The target is enamine/imine deaminase.

Target sequence: MSRTLSTENAPAAIGPYVQGVDLGSMIITSGQIPVDPKTGDVPEDVAAQARQSLENVKAIVESAGLKVGDIVKTTVFVKDLNDFATVNAAYEAFFTEHKATFPARSCVEVARLPKDVKIEIEAIAVRR

Starting minibinder sequence: SDYTAVIIVYVIERNKNDGEERLLTLLAVKEKDGSWEIFTLSSGELTAEEVERIKRRLKRILS

Structure prediction before any mutation:
């Protein structure tokens, strides 16, 4: 499909989904579990998982020619909301490191995530 | 882009194999001709067949 995004810098879409969709005025990423696209590994701790998920989101956003600063909404799915403070610290560091304003955010606890990971992040970015 | 509507649909689906609820995320885009195209943004480890069944149900709701 001409609207689907695909990059080698995020985990391949192995399954019935796409890495992202480019609608022109905005792009929407898939939910990114914290798989390292080079090694296939998932970090053990939740802070490293949050960072890896955000790096995967970044790669998809950049494949559309946009930047982290163009992200206007994230949705953060966690296995255990008791991890929120740790997730939040990694999340804040990520956007701060990219000199980006914080997007709108929802954070919800879910029963189970693919590969039994602790976090999954999706994003919406806008093209000006 | 020739779309007139975009809907993000979060679907809670119970996986038959383990009985656990899984999150499926779909993106429905209404094309200019009034038709809907549905992309999968997260499959929640559901099979392609399960995902297609849910997409067909969504298309019926939207039509």
């Amino acid at each position: 499909m001409s609207r689907t995004l695909s990059t080698e810098n995020a985990p391949a879409a192995i399954g019935p989904y796409v890495q992202g969709v480019d609608l022109g005025s905005m792009i929407i990423t898939s939910g990114q579990i914290p798989v390292d696209p080079k090694t296939g590994d998932v970090p053990e701790d939740v802070a490293a998982q949050a960072r890896q998920s955000l790096e995967n989101v970044k790669a998809i956003v950049e494949s559309a020619g946009l930047k982290v600063g163009d992200i206007v909404k994230t949705t953060v799915f966690v296995k255990d909301l008791n991890d929120f403070a740790t997730v939040n610290a990694a999340y804040e560091a990520f956007f701060t490191e990219h000199k980006a304003t914080f997007p709108a955010r929802s954070c919800v606890e879910v029963a189970r995530l693919p590969k039994d990971v602790k976090i999954e992040i999706e994003a919406i970015a806008v093209r000006r | 882009s020739d779309y007139t509507a975009v809907i993000i649909v979060y679907v809670i689906e119970r996986n038959k194999n383990d009985g656990e609820e899984r999150l499926l995320t779909l993106l429905a885009v209404k094309e200019k001709d009034g038709s809907w195209e549905i992309f999968t943004l997260s499959s929640g480890e559901l099979t392609a067949e399960e995902v297609e069944r849910i997409k067909r149900r969504l298309k019926r709701i939207l039509s």

All structures and changes in binding described here are computed predictions, and none has been measured.

## Candidate 1

The starting binder receives p.Glu20Lys + p.Val29Met + p.Glu45Asp. Its Glu20 forms a salt bridge with target Arg112, Val29 contacts target Leu23, and Glu45 lies against target Pro114 while hydrogen bonding to the backbone of target Lys115.

Predicted binding is much weaker, and the starting design remains the incumbent. No reliable complex emerges. A lysine facing target Arg112 plausibly turns attraction into repulsion, although the three effects cannot be separated.

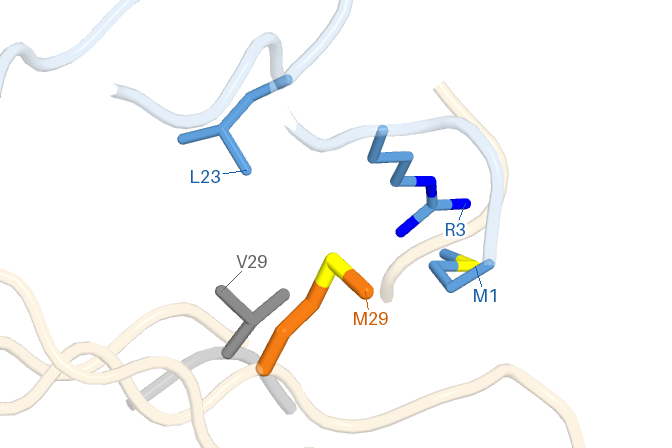
Binder p.Val29Met near target Met1, Arg3 and Leu23, with the old side chain gray, the new one orange and target residues blue. These views use one predicted model apiece and draw its polar contacts as dashes; a bond that most other predictions lack is treated as absent in the text.

## Candidate 2

In p.Leu24Val + p.Ala48Leu, the binder's second-strand Leu24 has no persistent target contact, whereas helical Ala48 touches target Pro16.

Predicted binding is stronger, and both mutations are kept. Val24 also lacks a steady partner, and Leu48 meets the same proline. The larger side chain may cover that nonpolar ring better.

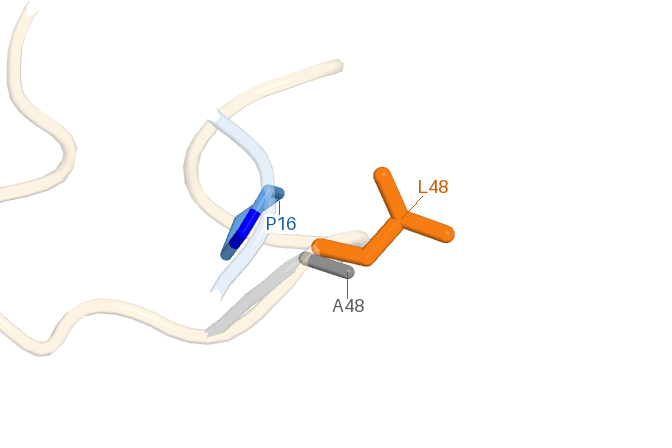
Binder p.Ala48Leu beside target Pro16.

## Candidate 3

The mutations are p.Leu27Gln + p.Phe39Leu + p.Leu48Ala. Binder Leu27, on the second strand, rests against target Val21 and Ile28. Third-strand Phe39 contacts target Thr4 and Val21, and Leu48 covers target Pro16.

The result is far weaker predicted binding, and the binder cannot be placed with confidence. Since the starting design accommodates Ala48, a likelier cause is polar glutamine on a hydrophobic patch, perhaps compounded by the other changes.

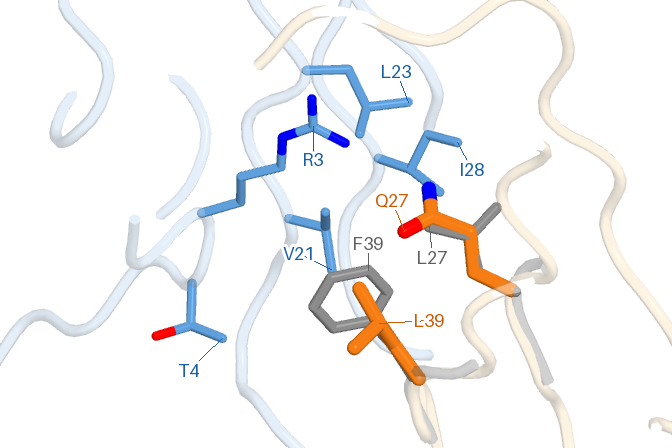
Binder p.Leu27Gln + p.Phe39Leu, superimposed on the incumbent's pose, with target Arg3, Thr4, Val21, Leu23 and Ile28.

## Candidate 4

Both sites of p.Leu23Ile + p.Glu31Met lie on the binder's second strand. Leu23 contacts target Phe77, and Glu31 forms a salt bridge with target Arg3.

Stronger predicted binding makes this the incumbent. Binder Ile23 reaches target Val110 as well as Phe77, while Met31 finds no lasting partner. The broader hydrophobic contact may outweigh the lost charge pair.

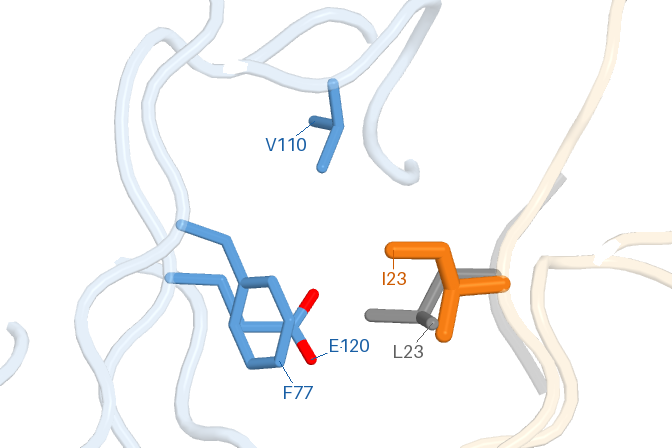
Binder p.Leu23Ile with target Phe77, Val110 and Glu120.

## Candidate 5

This candidate carries p.Tyr10Ile + p.Glu37Leu. Binder Tyr10, on the first strand, lies against target Phe77 and Glu122 and hydrogen bonds to the latter. Binder Glu37 makes no consistent contact.

Predicted binding weakens sharply, leaving no dependable model of the complex. Isoleucine offers neither an aromatic ring nor a side-chain hydrogen bond donor, which probably contributes.

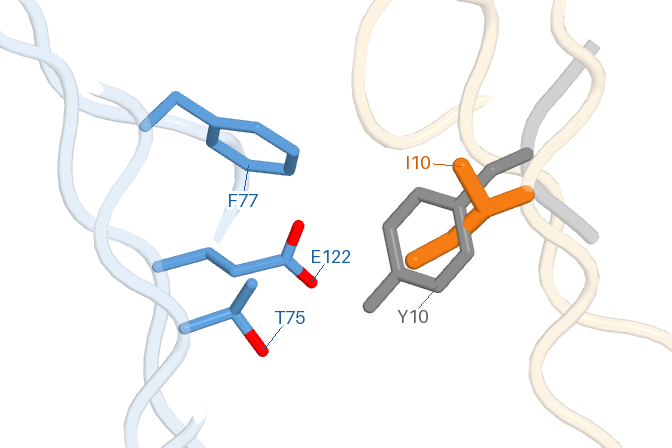
Binder p.Tyr10Ile near target Thr75, Phe77 and Glu122.

## Candidate 6

Next is p.Asp2Tyr + p.Arg22Tyr. Asp2, in the binder's opening loop, only grazes target Met1. Second-strand Arg22 presses against target Arg112, bringing two positive charges together.

Predicted binding strengthens, and the pair is carried forward. Tyr2 contacts target Met1, Ser2 and Leu23 and hydrogen bonds to the backbone of target Asp22. Tyr22 spreads across target Arg112, Leu113 and Pro114. Binder Ser42 gains a hydrogen bond to target Glu120, while binder Asp18 loses its salt bridge to target Arg112. Added packing and relief of repulsion could both help.

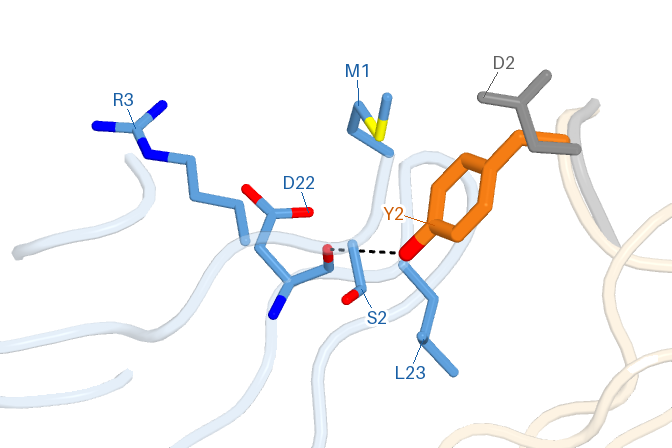
Binder p.Asp2Tyr with target Met1, Ser2, Arg3, Asp22 and Leu23.

## Candidate 7

The set p.Tyr3Met + p.Tyr10His + p.Glu20Leu alters three binder contacts. Tyr3 touches target Leu23 and hydrogen bonds to target Ser25, Tyr10 engages target Phe77 and Glu122, and Glu20 pairs with target Arg112.

Binding is predicted to be much weaker. His10 preserves the tyrosine's contacts, but Met3 and Leu20 keep only their packing, and binder Tyr2 leaves target Ser2 and Leu23. The lost hydrogen bond and salt bridge may add to a poorer fit of the smaller ring.

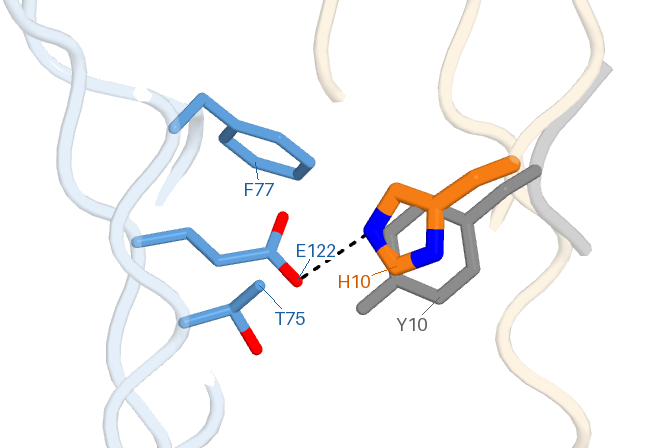
Binder p.Tyr10His beside target Thr75, Phe77 and Glu122.

## Candidate 8

Here the binder takes p.Tyr2Leu + p.Tyr10Lys + p.Thr40Val. Tyr2 contacts the target's N-terminus and Leu23, and Tyr10 meets target Phe77 and Glu122. Third-strand Thr40 touches target Pro16 and Tyr17 and shares a backbone hydrogen bond with target Val18.

Predicted binding is far weaker. Val40 retains the threonine's contacts, Leu2 disengages, and Lys10 forms a salt bridge with target Glu122 but leaves target Phe77. A charge pair seems a poor substitute for ring packing here.

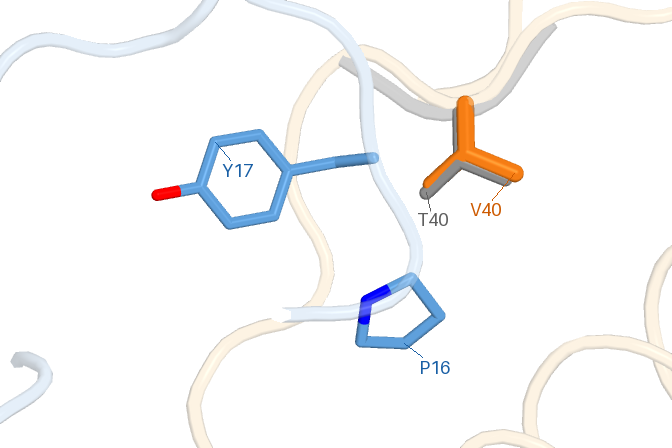
Binder p.Thr40Val against target Pro16 and Tyr17.

## Candidate 9

In p.Val6Ser + p.Leu41Asn, the binder's first-strand Val6 contacts target Leu23. Third-strand Leu41 rests on target Ser30 and makes a backbone hydrogen bond with target Gly31.

Much weaker predicted binding follows, with no trustworthy placement of the binder. Both replacements are polar, so lost hydrophobic packing is a reasonable explanation.

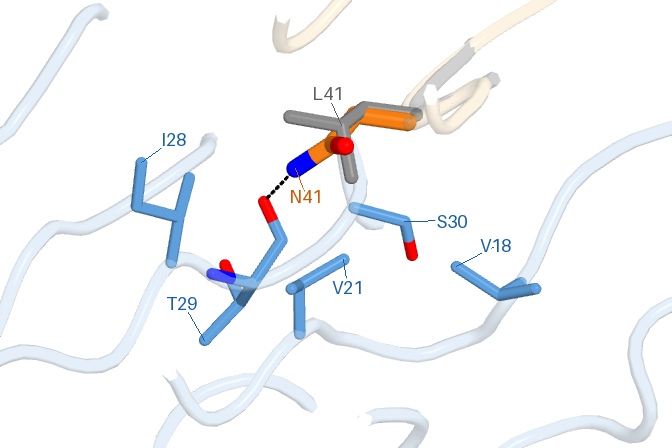
Binder p.Leu41Asn among target Val18, Val21, Ile28, Thr29 and Ser30.

## Candidate 10

Two binder loops change in p.Tyr2Asp + p.Ser43Asn. Tyr2 engages target Met1, Ser2, Asp22 and Leu23, and Ser43 touches target Pro16.

Predicted binding is essentially unchanged, so the incumbent stays. Asp2 forms a salt bridge with target Arg3, and Asn43 still meets the proline. The bridge may offset the lost packing, or Tyr22 may supply most of candidate 6's gain.

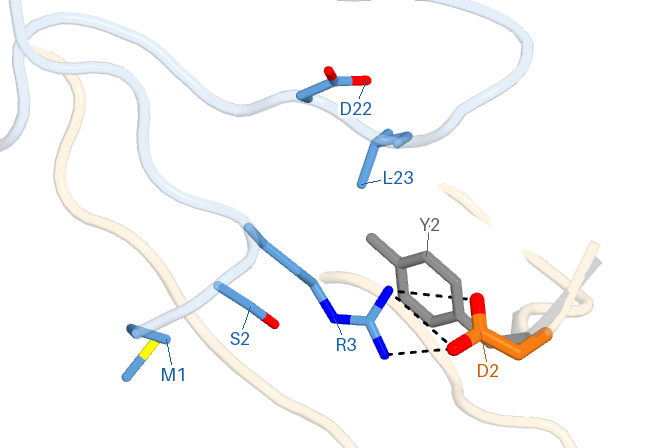
Binder p.Tyr2Asp near target Met1, Ser2, Arg3, Asp22 and Leu23.

## Candidate 11

This candidate combines p.Val6Tyr + p.Thr25Asn + p.Leu48Ile. Binder Val6 contacts target Leu23, Thr25 skims target Glu122, and Leu48 lies on target Pro16.

The combination greatly weakens predicted binding. Tyr6 shifts to target Met26, Asn25 hydrogen bonds to target Glu122, and Ile48 stays on the proline. Binder Tyr2 loses target Met1 and Ser2, and binder Leu41 loses its packing with target Ser30. Tyrosine's bulk at position 6 may displace the sheet.

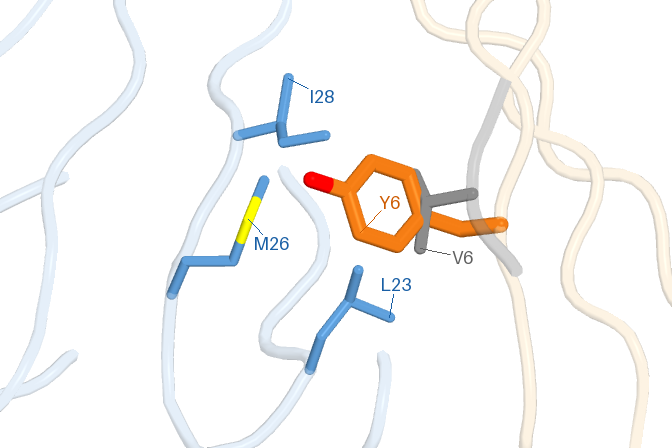
Binder p.Val6Tyr with target Leu23, Met26 and Ile28.

## Candidate 12

The pair p.Tyr22Thr + p.Ser43Leu replaces the binder ring spanning target Arg112, Leu113 and Pro114, and the serine beside target Pro16.

Predicted binding is much weaker, and the bound arrangement is uncertain. Threonine is probably too short to cover that target loop, though Leu43 may also contribute.

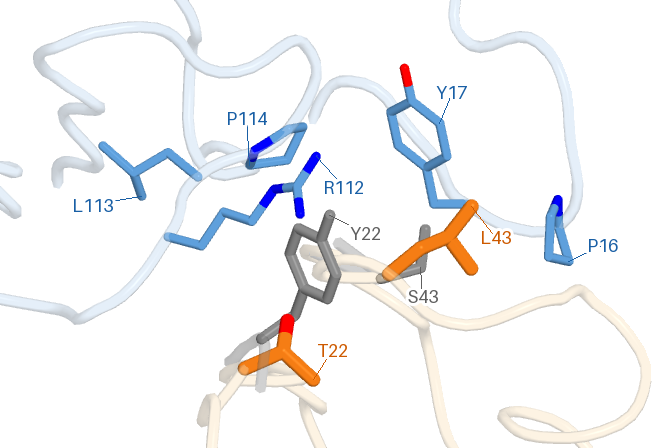
Binder p.Tyr22Thr + p.Ser43Leu with target Pro16, Tyr17, Arg112, Leu113 and Pro114.

## Candidate 13

The mutations p.Tyr2Leu + p.Thr40Val revisit binder Tyr2, at the target's N-terminus, and Thr40, on target Pro16 and Tyr17.

Predicted binding stays about level, and neither is adopted. Leu2 again disengages, while Val40 keeps the packing and the backbone bond, which needs no side-chain hydroxyl. Candidate 8 differs only by p.Tyr10Lys, which ties its large loss to that mutation in this background.

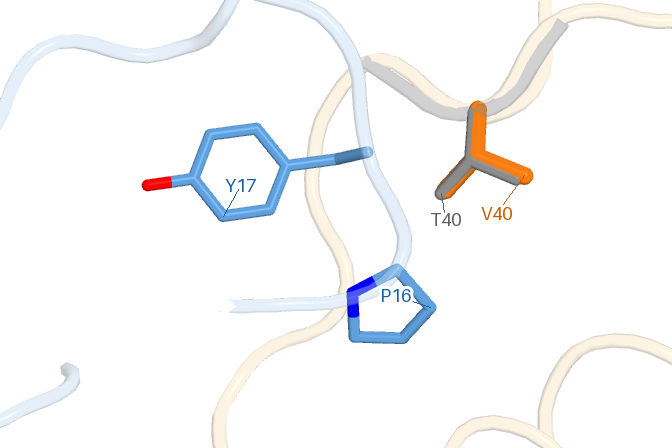
Binder p.Thr40Val beside target Pro16 and Tyr17.

## Candidate 14

In p.Glu20His + p.Ser43Ile, the original binder residues form a salt bridge with target Arg112 and touch target Pro16, respectively.

There is little change in predicted binding, and the incumbent is retained. His20 hydrogen bonds to and lies against target Arg112, and Ile43 adds contact with target Tyr17. A polar partner may suffice for the arginine, or the extra packing may compensate.

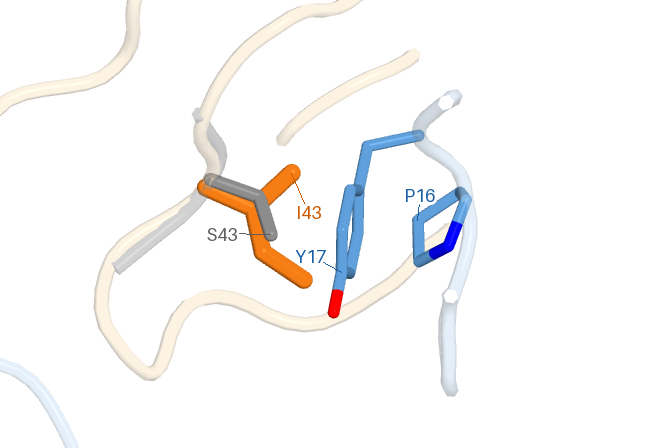
Binder p.Ser43Ile near target Pro16 and Tyr17.

## Candidate 15

The binder receives p.Tyr22Asn + p.Gly44Asn. Tyr22 covers target Arg112 through Pro114, and loop residue Gly44 just brushes that proline.

Predicted binding becomes far weaker. Asn22 holds no steady contact, and Asn44 remains marginal. Binder Ile23 also loses target Phe77, and binder Ser42 its bond to target Glu120. Removing the ring may loosen this region, and replacing glycine could strain the binder loop.

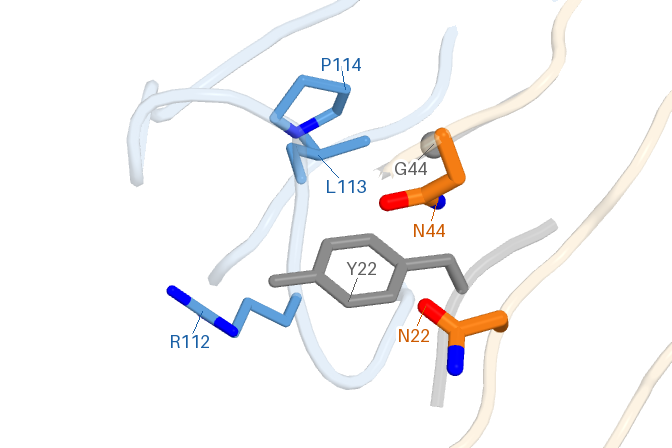
Binder p.Tyr22Asn + p.Gly44Asn with target Arg112, Leu113 and Pro114.

## Candidate 16

The mutations are p.Ile23His + p.Phe39Asn + p.Leu46Phe. Binder Ile23 contacts target Phe77 and Val110, Phe39 meets target Ser2, Thr4 and Val21, and loop residue Leu46 grazes target Pro16.

Predicted binding is stronger, and all three enter the incumbent. His23 stays on target Phe77 and hydrogen bonds to target Glu120, while binder Glu21 gains a backbone hydrogen bond with target Arg112. Asn39 retains only target Val21, and Phe46 remains peripheral. The new bonds plausibly outweigh the reduced packing, but no mutation is isolated.

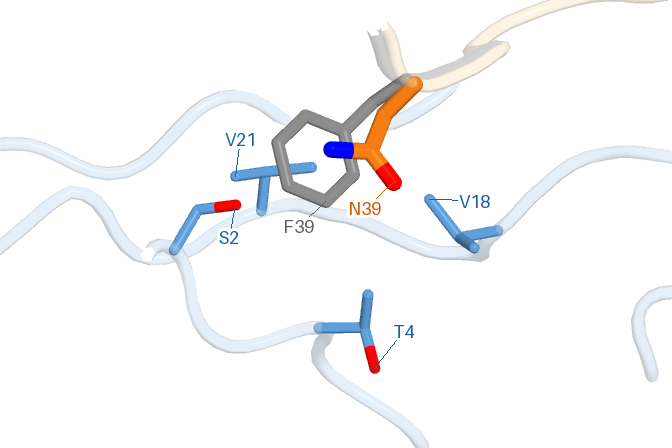
Binder p.Phe39Asn among target Ser2, Thr4, Val18 and Val21.

## Candidate 17

Two starting residues return in p.Tyr2Asp + p.His23Leu. Binder Tyr2 contacts target Met1, Ser2 and Leu23, and binder His23 engages target Phe77 and Glu120.

This yields much weaker predicted binding. Asp2 holds only target Met1. Binder Leu23 keeps target Phe77 without the hydrogen bond, and target Arg112 loses its salt bridge and backbone bond to the binder. Because candidate 10 tolerates Asp2, losing histidine is the likelier cause.

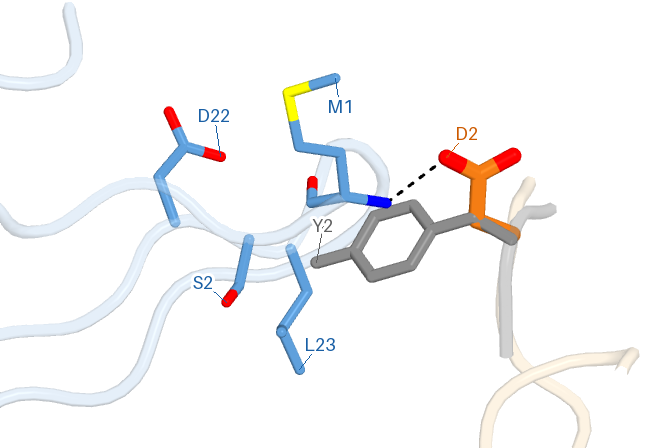
Binder p.Tyr2Asp with target Met1, Ser2, Asp22 and Leu23.

## Candidate 18

This candidate carries p.Tyr3Glu + p.Tyr22Leu + p.Met31Lys. Binder Tyr3 rests on target Leu23, Tyr22 spans target Arg112 through Pro114, and Met31 scarcely reaches target Met1.

Predicted binding weakens greatly, and no convincing complex is obtained. As in candidates 12 and 15, losing the ring at position 22 is suspect, although a charge beside target Leu23 could also be costly.

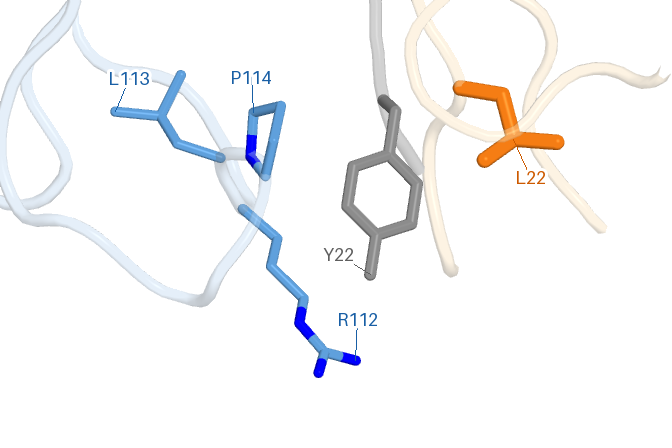
Binder p.Tyr22Leu near target Arg112, Leu113 and Pro114.

## Candidate 19

In p.Tyr2Val + p.Ser42Asp, binder Tyr2 contacts target Met1, Ser2 and Leu23, while third-strand Ser42 lightly touches target Tyr17 and Glu120.

Predicted binding is weaker, and the incumbent stands. Val2 has no stable partner, and Asp42 puts a negative charge near target Glu120. Repulsion is the more probable cause, since position 2 tolerates replacement in candidates 10 and 13.

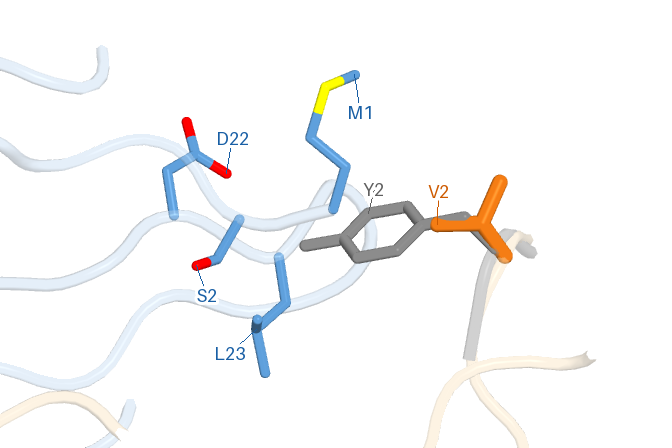
Binder p.Tyr2Val beside target Met1, Ser2, Asp22 and Leu23.

## Final design and target preferences

Candidate 16 is the best overall, with a confidently modelled interface and much stronger predicted binding than the start. It carries p.Asp2Tyr + p.Arg22Tyr + p.Leu23His + p.Leu24Val + p.Glu31Met + p.Phe39Asn + p.Leu46Phe + p.Ala48Leu.

Final sequence: SYYTAVIIVYVIERNKNDGEEYHVTLLAVKMKDGSWEINTLSSGEFTLEEVERIKRRLKRILS

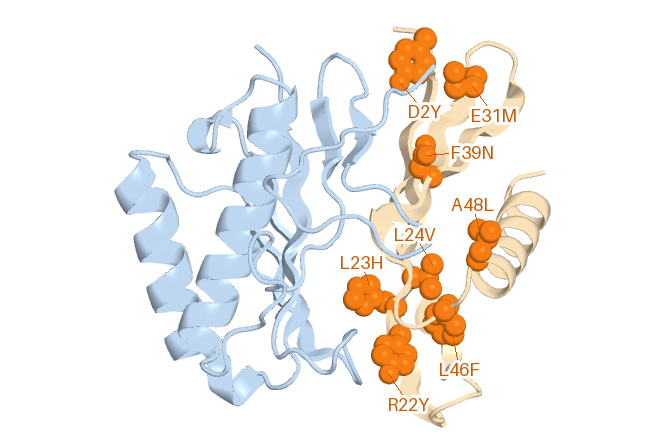
The final complex, with the target pale blue, the binder pale orange and side chains that differ from the start as orange spheres.

The predictions favor three rings on the binder: Tyr10 against target Phe77 and Glu122, His23 against target Phe77 and Glu120, and Tyr22 across target Arg112 through Pro114. The first two combine packing with a hydrogen bond to a glutamate. They also favor aliphatic side chains at binder positions 6, 27, 41 and 48, facing target Leu23, Val21 and Ile28, Ser30, and Pro16, respectively. Binder positions 40 and 41 supply backbone bonds to target Val18 and Gly31, and position 20 suits an acidic or hydrogen-bonding partner for target Arg112.

Side chains at binder positions 2, 39 and 40 appear more adaptable. The predictions disfavor lysine at 10, nonaromatic residues at 22, bulk at 6, polar replacements at 6, 27 and 41, and like charges beside target Arg112 or Glu120. Most of these preferences are inferred from mutations made together.